Side-chain changes in a minibinder against a bacterial GNAT family N-acetyltransferase

The target was a bacterial GNAT family N-acetyltransferase, or possibly one domain of it. Its site comprised a loop near the N-terminus and several other loops, together with parts of helices and strands.

Target sequence: MNSAAQDPYSTASTQTASSADPKIRPAELDDLKAIIAIYDYAIAHTTATFDTEPRSEESQRTWFNQHGEAYPLLVAQTEDQIVGWAALSPWSDRCSYKTTAEVSIYIEKGHQGRGTGTRLMEALLKAGRQAGLHSAVARIVEGNPASIHLHEKAGFRKGGVMQEAGYKFGCYLDVIIMEKLLDGSRK

Starting binder, 69 residues with three helices: MKLRFETREEQERLVYELIEEFQEILRRKPGDSALYRRSGAFAEELFAAEDSEEFQRKYEEYFREEAAR

Computed backbone of the complex, before any changes:
Amino acid sequence: MNSAAQDPYSTASTQTASSADPKIRPAELDDLKAIIAIYDYAIAHTTATFDTEPRSEESQRTWFNQHGEAYPLLVAQTEDQIVGWAALSPWSDRCSYKTTAEVSIYIEKGHQGRGTGTRLMEALLKAGRQAGLHSAVARIVEGNPASIHLHEKAGFRKGGVMQEAGYKFGCYLDVIIMEKLLDGSRK
Amino acid sequence: MKLRFETREEQERLVYELIEEFQEILRRKPGDSALYRRSGAFAEELFAAEDSEEFQRKYEEYFREEAAR
Repeated sequence: MNSAAQDPYSTASTQTASSADPKIRPAELDDLKAIIAIYDYAIAHTTATFDTEPRSEESQRTWFNQHGEAYPLLVAQTEDQIVGWAALSPWSDRCSYKTTAEVSIYIEKGHQGRGTGTRLMEALLKAGRQAGLHSAVARIVEGNPASIHLHEKAGFRKGGVMQEAGYKFGCYLDVIIMEKLLDGSRK
Repeated sequence: MKLRFETREEQERLVYELIEEFQEILRRKPGDSALYRRSGAFAEELFAAEDSEEFQRKYEEYFREEAAR
């Protein structure tokens, strides 16, 4: 098979290692390296983020410090391994956006499709509501139906499409905007 | 090859693995927007499949068509 699209299952058998469900908890500074490692994989290998280069250590630390009780950052941990993380991050520096946050969820390669994303999302949105956040926004690059469905299951709705707003891997890519009100219906 | 799932989570895992393979191909040969969009549409079809039989049929058809390009 010599096409650009390879069949990754032509020789595989399905096997899944049994493991305990990950613990979902607030991130601590010692988690930052693992969080960044998961994110750096997405930078290099996927369209899940439009970052194209690893962030500097200073930028990583600044990002981490934006999070706490007001802007949750959670990790999913199994034994000694962080296998996923999720965050509600400030949408904008403009003060009128203080109660609006952007959702990010990333799962370690090889651990996807095990319910961790759903559990992280549920815990994240609960923490965001408890923190007084009102609106959550997600930006999802086209071609990621599992992420779309994860957000739809959590009660997000599609709010629009930014046509060809991103450029990665030599392609212009649409960004789907999804939205959820965390603390009830419209006011 | 037979691709089986009994749960939505297993179906999602298979689709995630396919998406990763498609994006890796695009990373190594950038600029093929048609391939990216075909693969994204295919991933959506597989994620929407109602059972393993439908999933398997769509999977086999896609790779047969891609091999012919």

All structures and outcomes were computed, and no binding was measured. Each mutant was made from the best design so far, the incumbent, and compared with it. Every change was to the binder.

(1) E9→R/F47→K altered a helix 1 glutamate that grazed target G113, R114 and G115, and a helix 2 phenylalanine that lay against target A146 and H149. Predicted affinity decreased relative to the starting design. The mutant could not be placed reliably on the target. Positive charge near target R114 or loss of the aromatic ring may have been responsible.

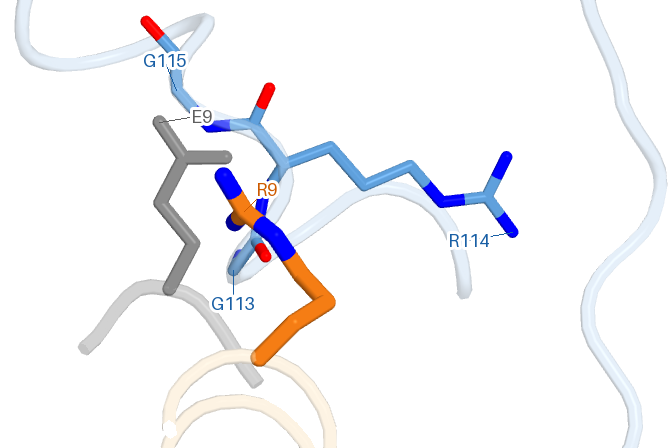
E9→R, overlaid on the earlier pose, with the old side chain gray, the new one orange and target G113, R114 and G115 blue. Each close-up shows one of several predicted models, with close polar atoms joined by dashes; the discussion ignores those that don't recur across predictions.

(2) Y16→I replaced a helix 1 tyrosine that rested on target Q112 and A146. Modelled engagement was enhanced, and the mutant became the incumbent. Isoleucine kept both partners, while a few contacts elsewhere were lost. A compact aliphatic group may have fitted better, but the contacts did not explain the gain.

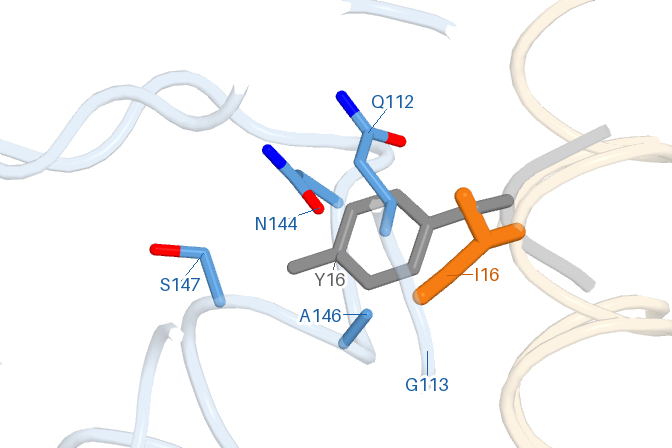
Y16→I with target Q112, G113, N144, A146 and S147.

(3) E12→Q/E44→N neutralized a helix 1 glutamate hydrogen-bonded to target H149 and a helix 2 glutamate lying against target P145. Binding was predicted to be weaker. Both amides only brushed those partners, and the binder shifted. Binder Y36 lost its hydrogen bond to target T47, and binder R37 its salt bridge to target E142, suggesting that one or both glutamates helped position helix 2.

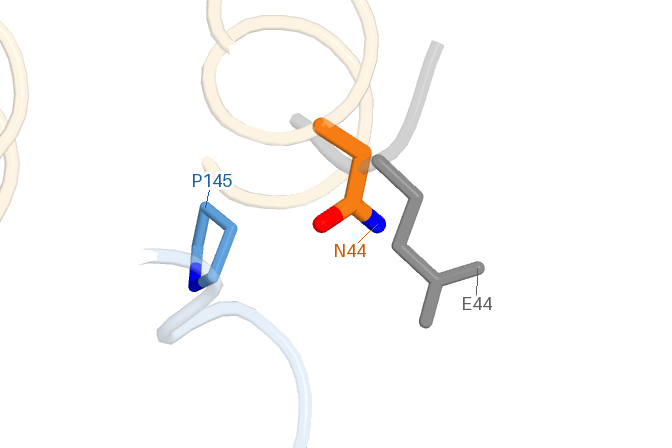
E44→N beside target P145.

(4) E20→Y/R37→Q replaced two residues that formed salt bridges, to target K109 and E142 respectively. E20, in helix 1, also hydrogen-bonded to target Q112, and R37, in helix 2, to the backbone of target Y172. Computed affinity turned out higher, and both changes were carried forward. Y20 packed against target T46, K109 and Q112 and kept the Q112 hydrogen bond, while Q37 hydrogen-bonded to target E142. The ring's broader surface may have outweighed the lost charge pairs, although neither change was tested alone.

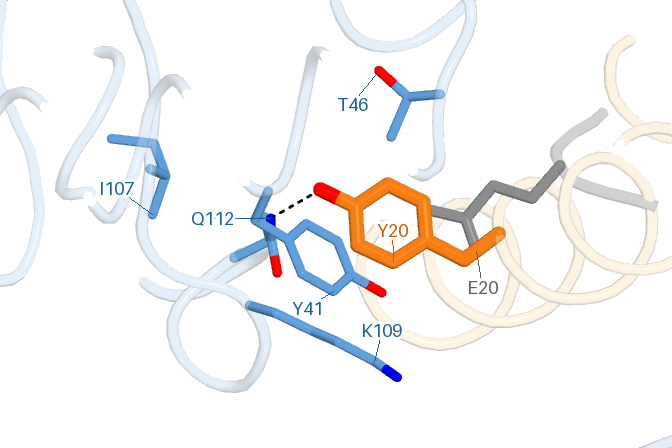
E20→Y among target Y41, T46, I107, K109 and Q112.

(5) I16→T/R27→M changed two helix 1 residues, the first in contact with target Q112 and A146, the second with target H45 and F169. Predicted affinity fell sharply against the incumbent. T16 retained only target Q112, and M27 only target F169. Threonine may have been too small and polar to cover target A146, but the lost H45 contact could also have contributed.

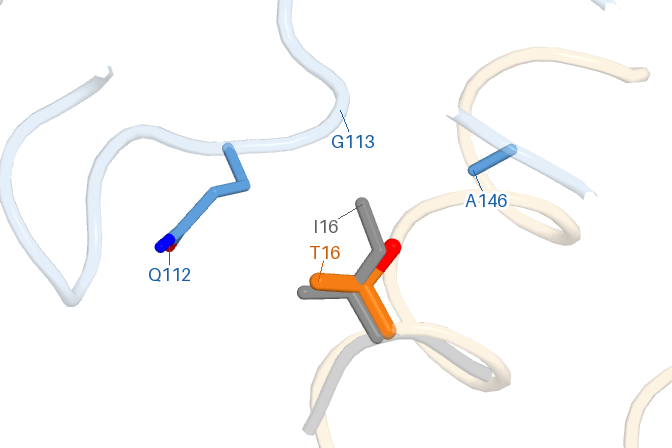
I16→T with target Q112, G113 and A146.

(6) L3→Q/R13→S/E24→D affected a loop leucine resting on target Y9 and two helix 1 residues: R13 skimmed target Q112 and G113, and E24 hydrogen-bonded to target H45. Modelled engagement was severely impaired. S13 remained marginal, Q3 had no stable partner, and D24 lost the hydrogen bond, plausibly through its shorter reach. The binder moved and its L14 released target Y9. No single change could be blamed.

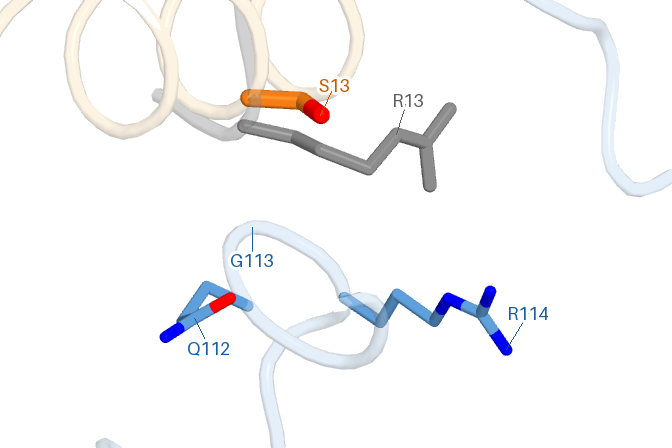
R13→S near target Q112, G113 and R114.

(7) E9→L put leucine at the helix 1 position that lightly touched target G113, R114 and G115. The change was predicted to weaken binding. L9 packed against target R114, but binder L3 lost contact with target Y9, and binder L14 lost its backbone hydrogen bond to that residue. The new packing apparently did not repay the losses elsewhere.

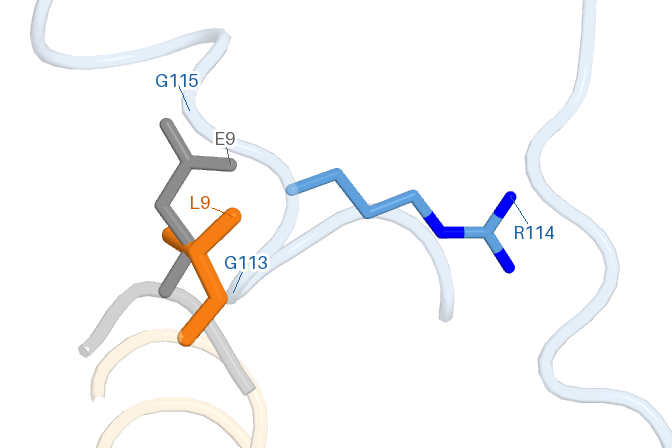
E9→L beside target G113, R114 and G115.

(8) E9→L/L26→V/E61→A combined the same change near target R114 with changes to L26, which met target F169 from helix 1, and E61, a helix 3 residue without a stable partner. Computed affinity was about unchanged, and the incumbent stayed. In a shifted pose, L9 again met target R114, V26 only grazed target F169 and C171, and binder Y36 gained contact with target G143. The added changes may have offset the cost of L9.

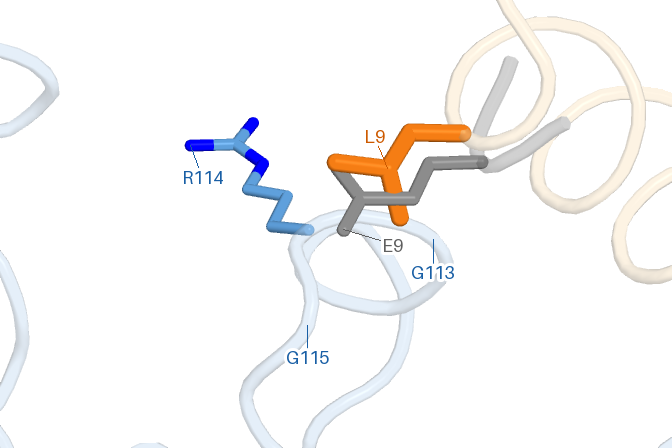
E9→L in the triple mutant, with target G113, R114 and G115.

(9) I19→V/L26→V/G40→A trimmed two helix 1 side chains and added a methyl group to helix 2. I19 had lightly touched target G143 and P145, L26 had rested on target F169, and G40 had skimmed target G143. Predicted affinity increased, and all three changes were kept. Their own contacts were much as before and did not explain the gain. Elsewhere, binder R4 formed a salt bridge with target D7 and binder R13 hydrogen-bonded to the backbone of target G113, while some contacts with target Y9 disappeared. Alanine may have stabilized helix 2, but its effect was not isolated.

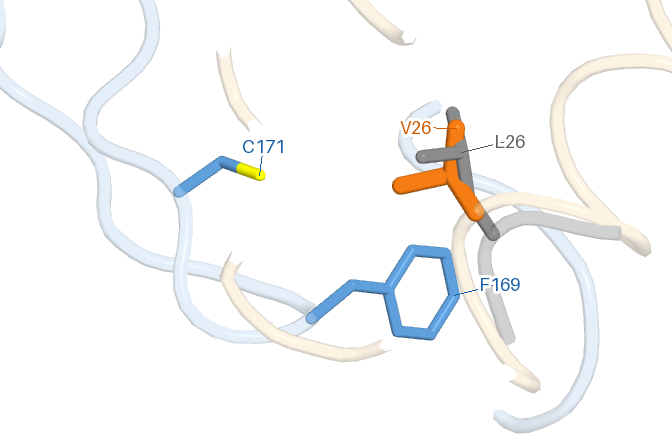
L26→V with target F169 and C171.

(10) A43→G removed a helix 2 methyl group that sat against target P145. Modelled engagement was impaired. Glycine scarcely reached the proline, the binder shifted, and contacts with target D7 and Y9 were lost. The methyl group probably helped seat the helix, and glycine may also have made it more flexible.

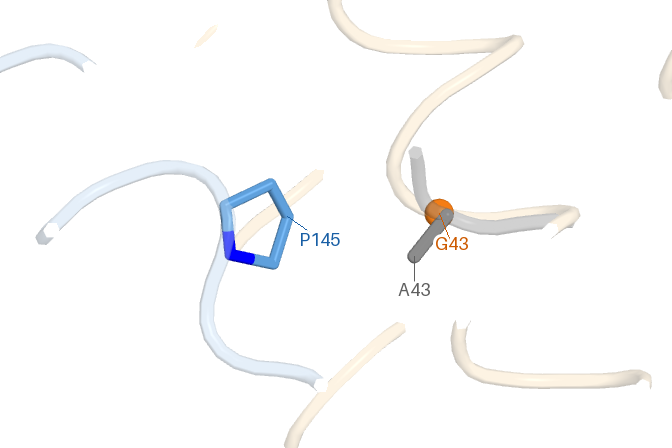
A43→G beside target P145.

(11) R28→K exchanged basic residues at a helix 1 position with no lasting target contact. Binding was predicted to be essentially no different, and the change was not kept. Lysine likewise found no partner, consistent with a position outside the interface.

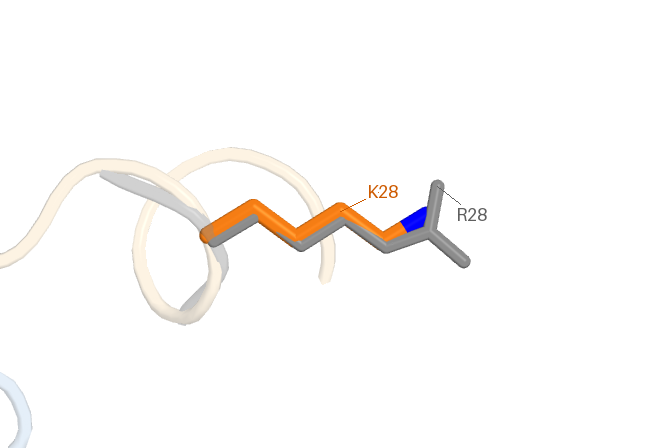
R28→K, with no target residue close enough to be drawn.

(12) E21→L replaced a helix 1 glutamate that brushed target Y9. Computed affinity turned out about the same, leaving the incumbent in place. Leucine packed against target P8, while binder E66 lost contact with target A5, so the two effects may have cancelled.

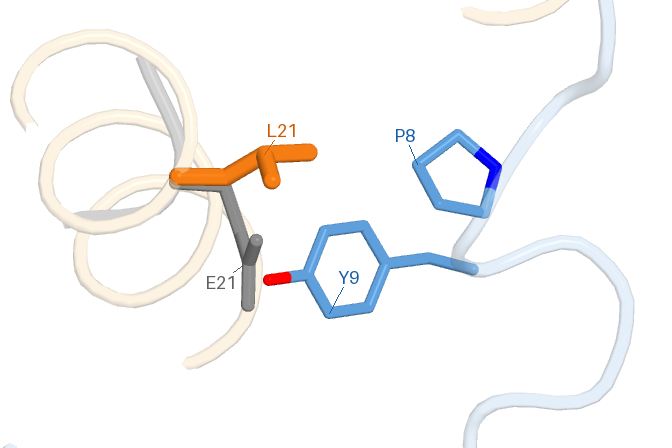
E21→L near target P8 and Y9.

(13) E9→L/A48→E/E61→A changed the glutamate bordering target G113 and R114, plus residues in helices 2 and 3 that lacked stable target contacts. Predicted affinity was roughly maintained, and none of the changes was adopted. L9 lay against target G113 and R114, E48 and A61 remained unengaged, and the salt bridge from binder R4 to target D7 was lost. Extra packing at position 9 again brought no evident benefit.

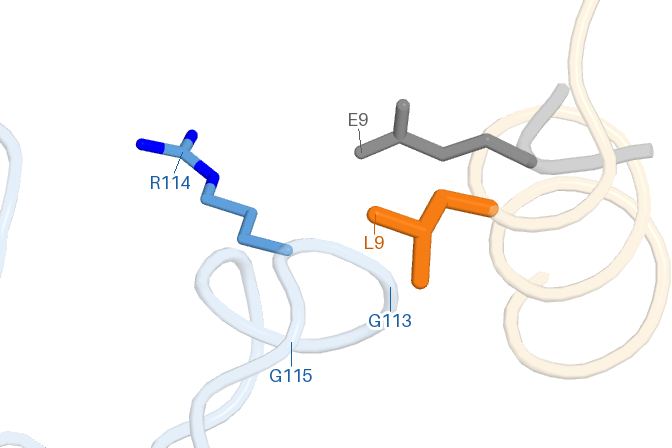
E9→L alongside target G113, R114 and G115.

(14) S52→A removed a hydroxyl from a helix 3 residue that made no persistent contact with the target. Modelled engagement was largely preserved, and the incumbent was retained. Alanine also stayed clear of the target, which probably accounted for the tolerance.

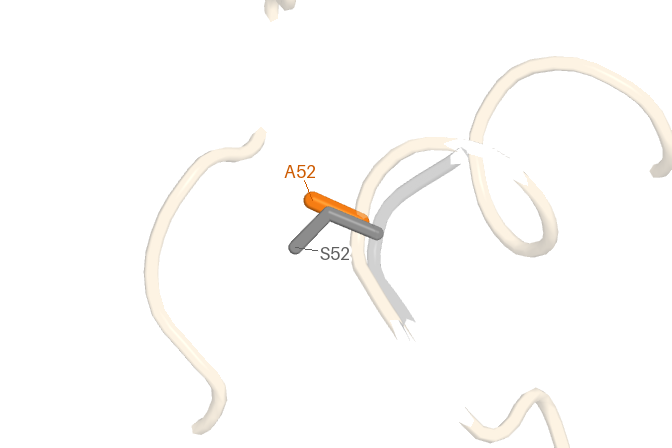
S52→A, with no target residue within drawing range.

(15) Y36→L replaced a helix 2 tyrosine that packed against target T47, E142 and L173 and hydrogen-bonded to T47 and the E142 backbone. Binding was predicted to be far weaker. Leucine touched target E142, G143 and L173, but made neither hydrogen bond and no longer reached T47. This site appeared to need the length and hydroxyl of tyrosine as well as hydrophobic bulk.

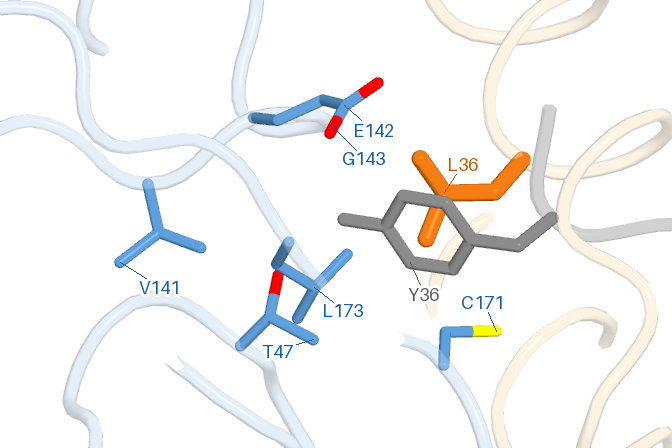
Y36→L among target T47, V141, E142, G143, C171 and L173.

The best design was mutant 9, carrying Y16→I/I19→V/E20→Y/L26→V/R37→Q/G40→A. It was predicted to bind far better than the starting design, and its interface was modelled with confidence.

Final sequence: MKLRFETREEQERLVIELVYEFQEIVRRKPGDSALYQRSAAFAEELFAAEDSEEFQRKYEEYFREEAAR

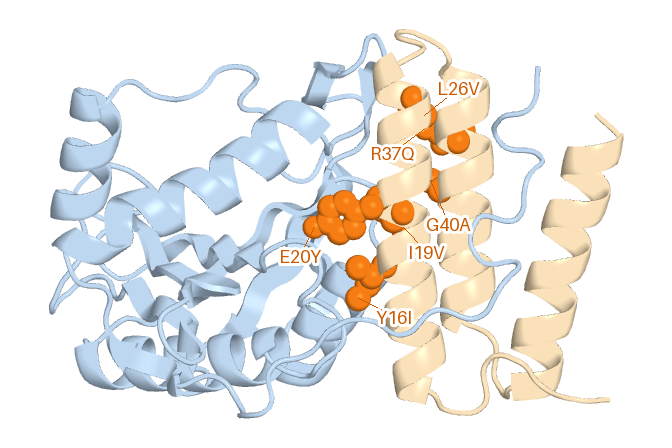
The final complex, with the target pale blue, the binder pale orange and side chains that differ from the start as orange spheres.

Overall, the predictions favored an interface carried mainly by binder helices 1 and 2. Single changes supported isoleucine at position 16 against target Q112 and A146, tyrosine at 36 bridging target T47 and E142, and alanine over glycine at 43 against target P145. Combined changes favored tyrosine at 20 across target T46, K109 and Q112, glutamine at 37 beside target E142, valines at 19 and 26, and alanine at 40. The favored design also kept binder Q23 hydrogen-bonded to target T47, the long side chains of E24 and R27 at target H45, and E44 and aromatic F47 on the target helix bearing P145. Binder R4, L14, E17, Y59 and F63 held the target's N-terminal loop.

The predictions disfavored replacing binder Y36 with leucine or removing the methyl group at 43. They also disfavored combinations that put polar residues at hydrophobic positions 16 and 47 or shortened the glutamates at 24 and 44. Leucine at 9 or 21 and changes away from the interface offered no predicted gain.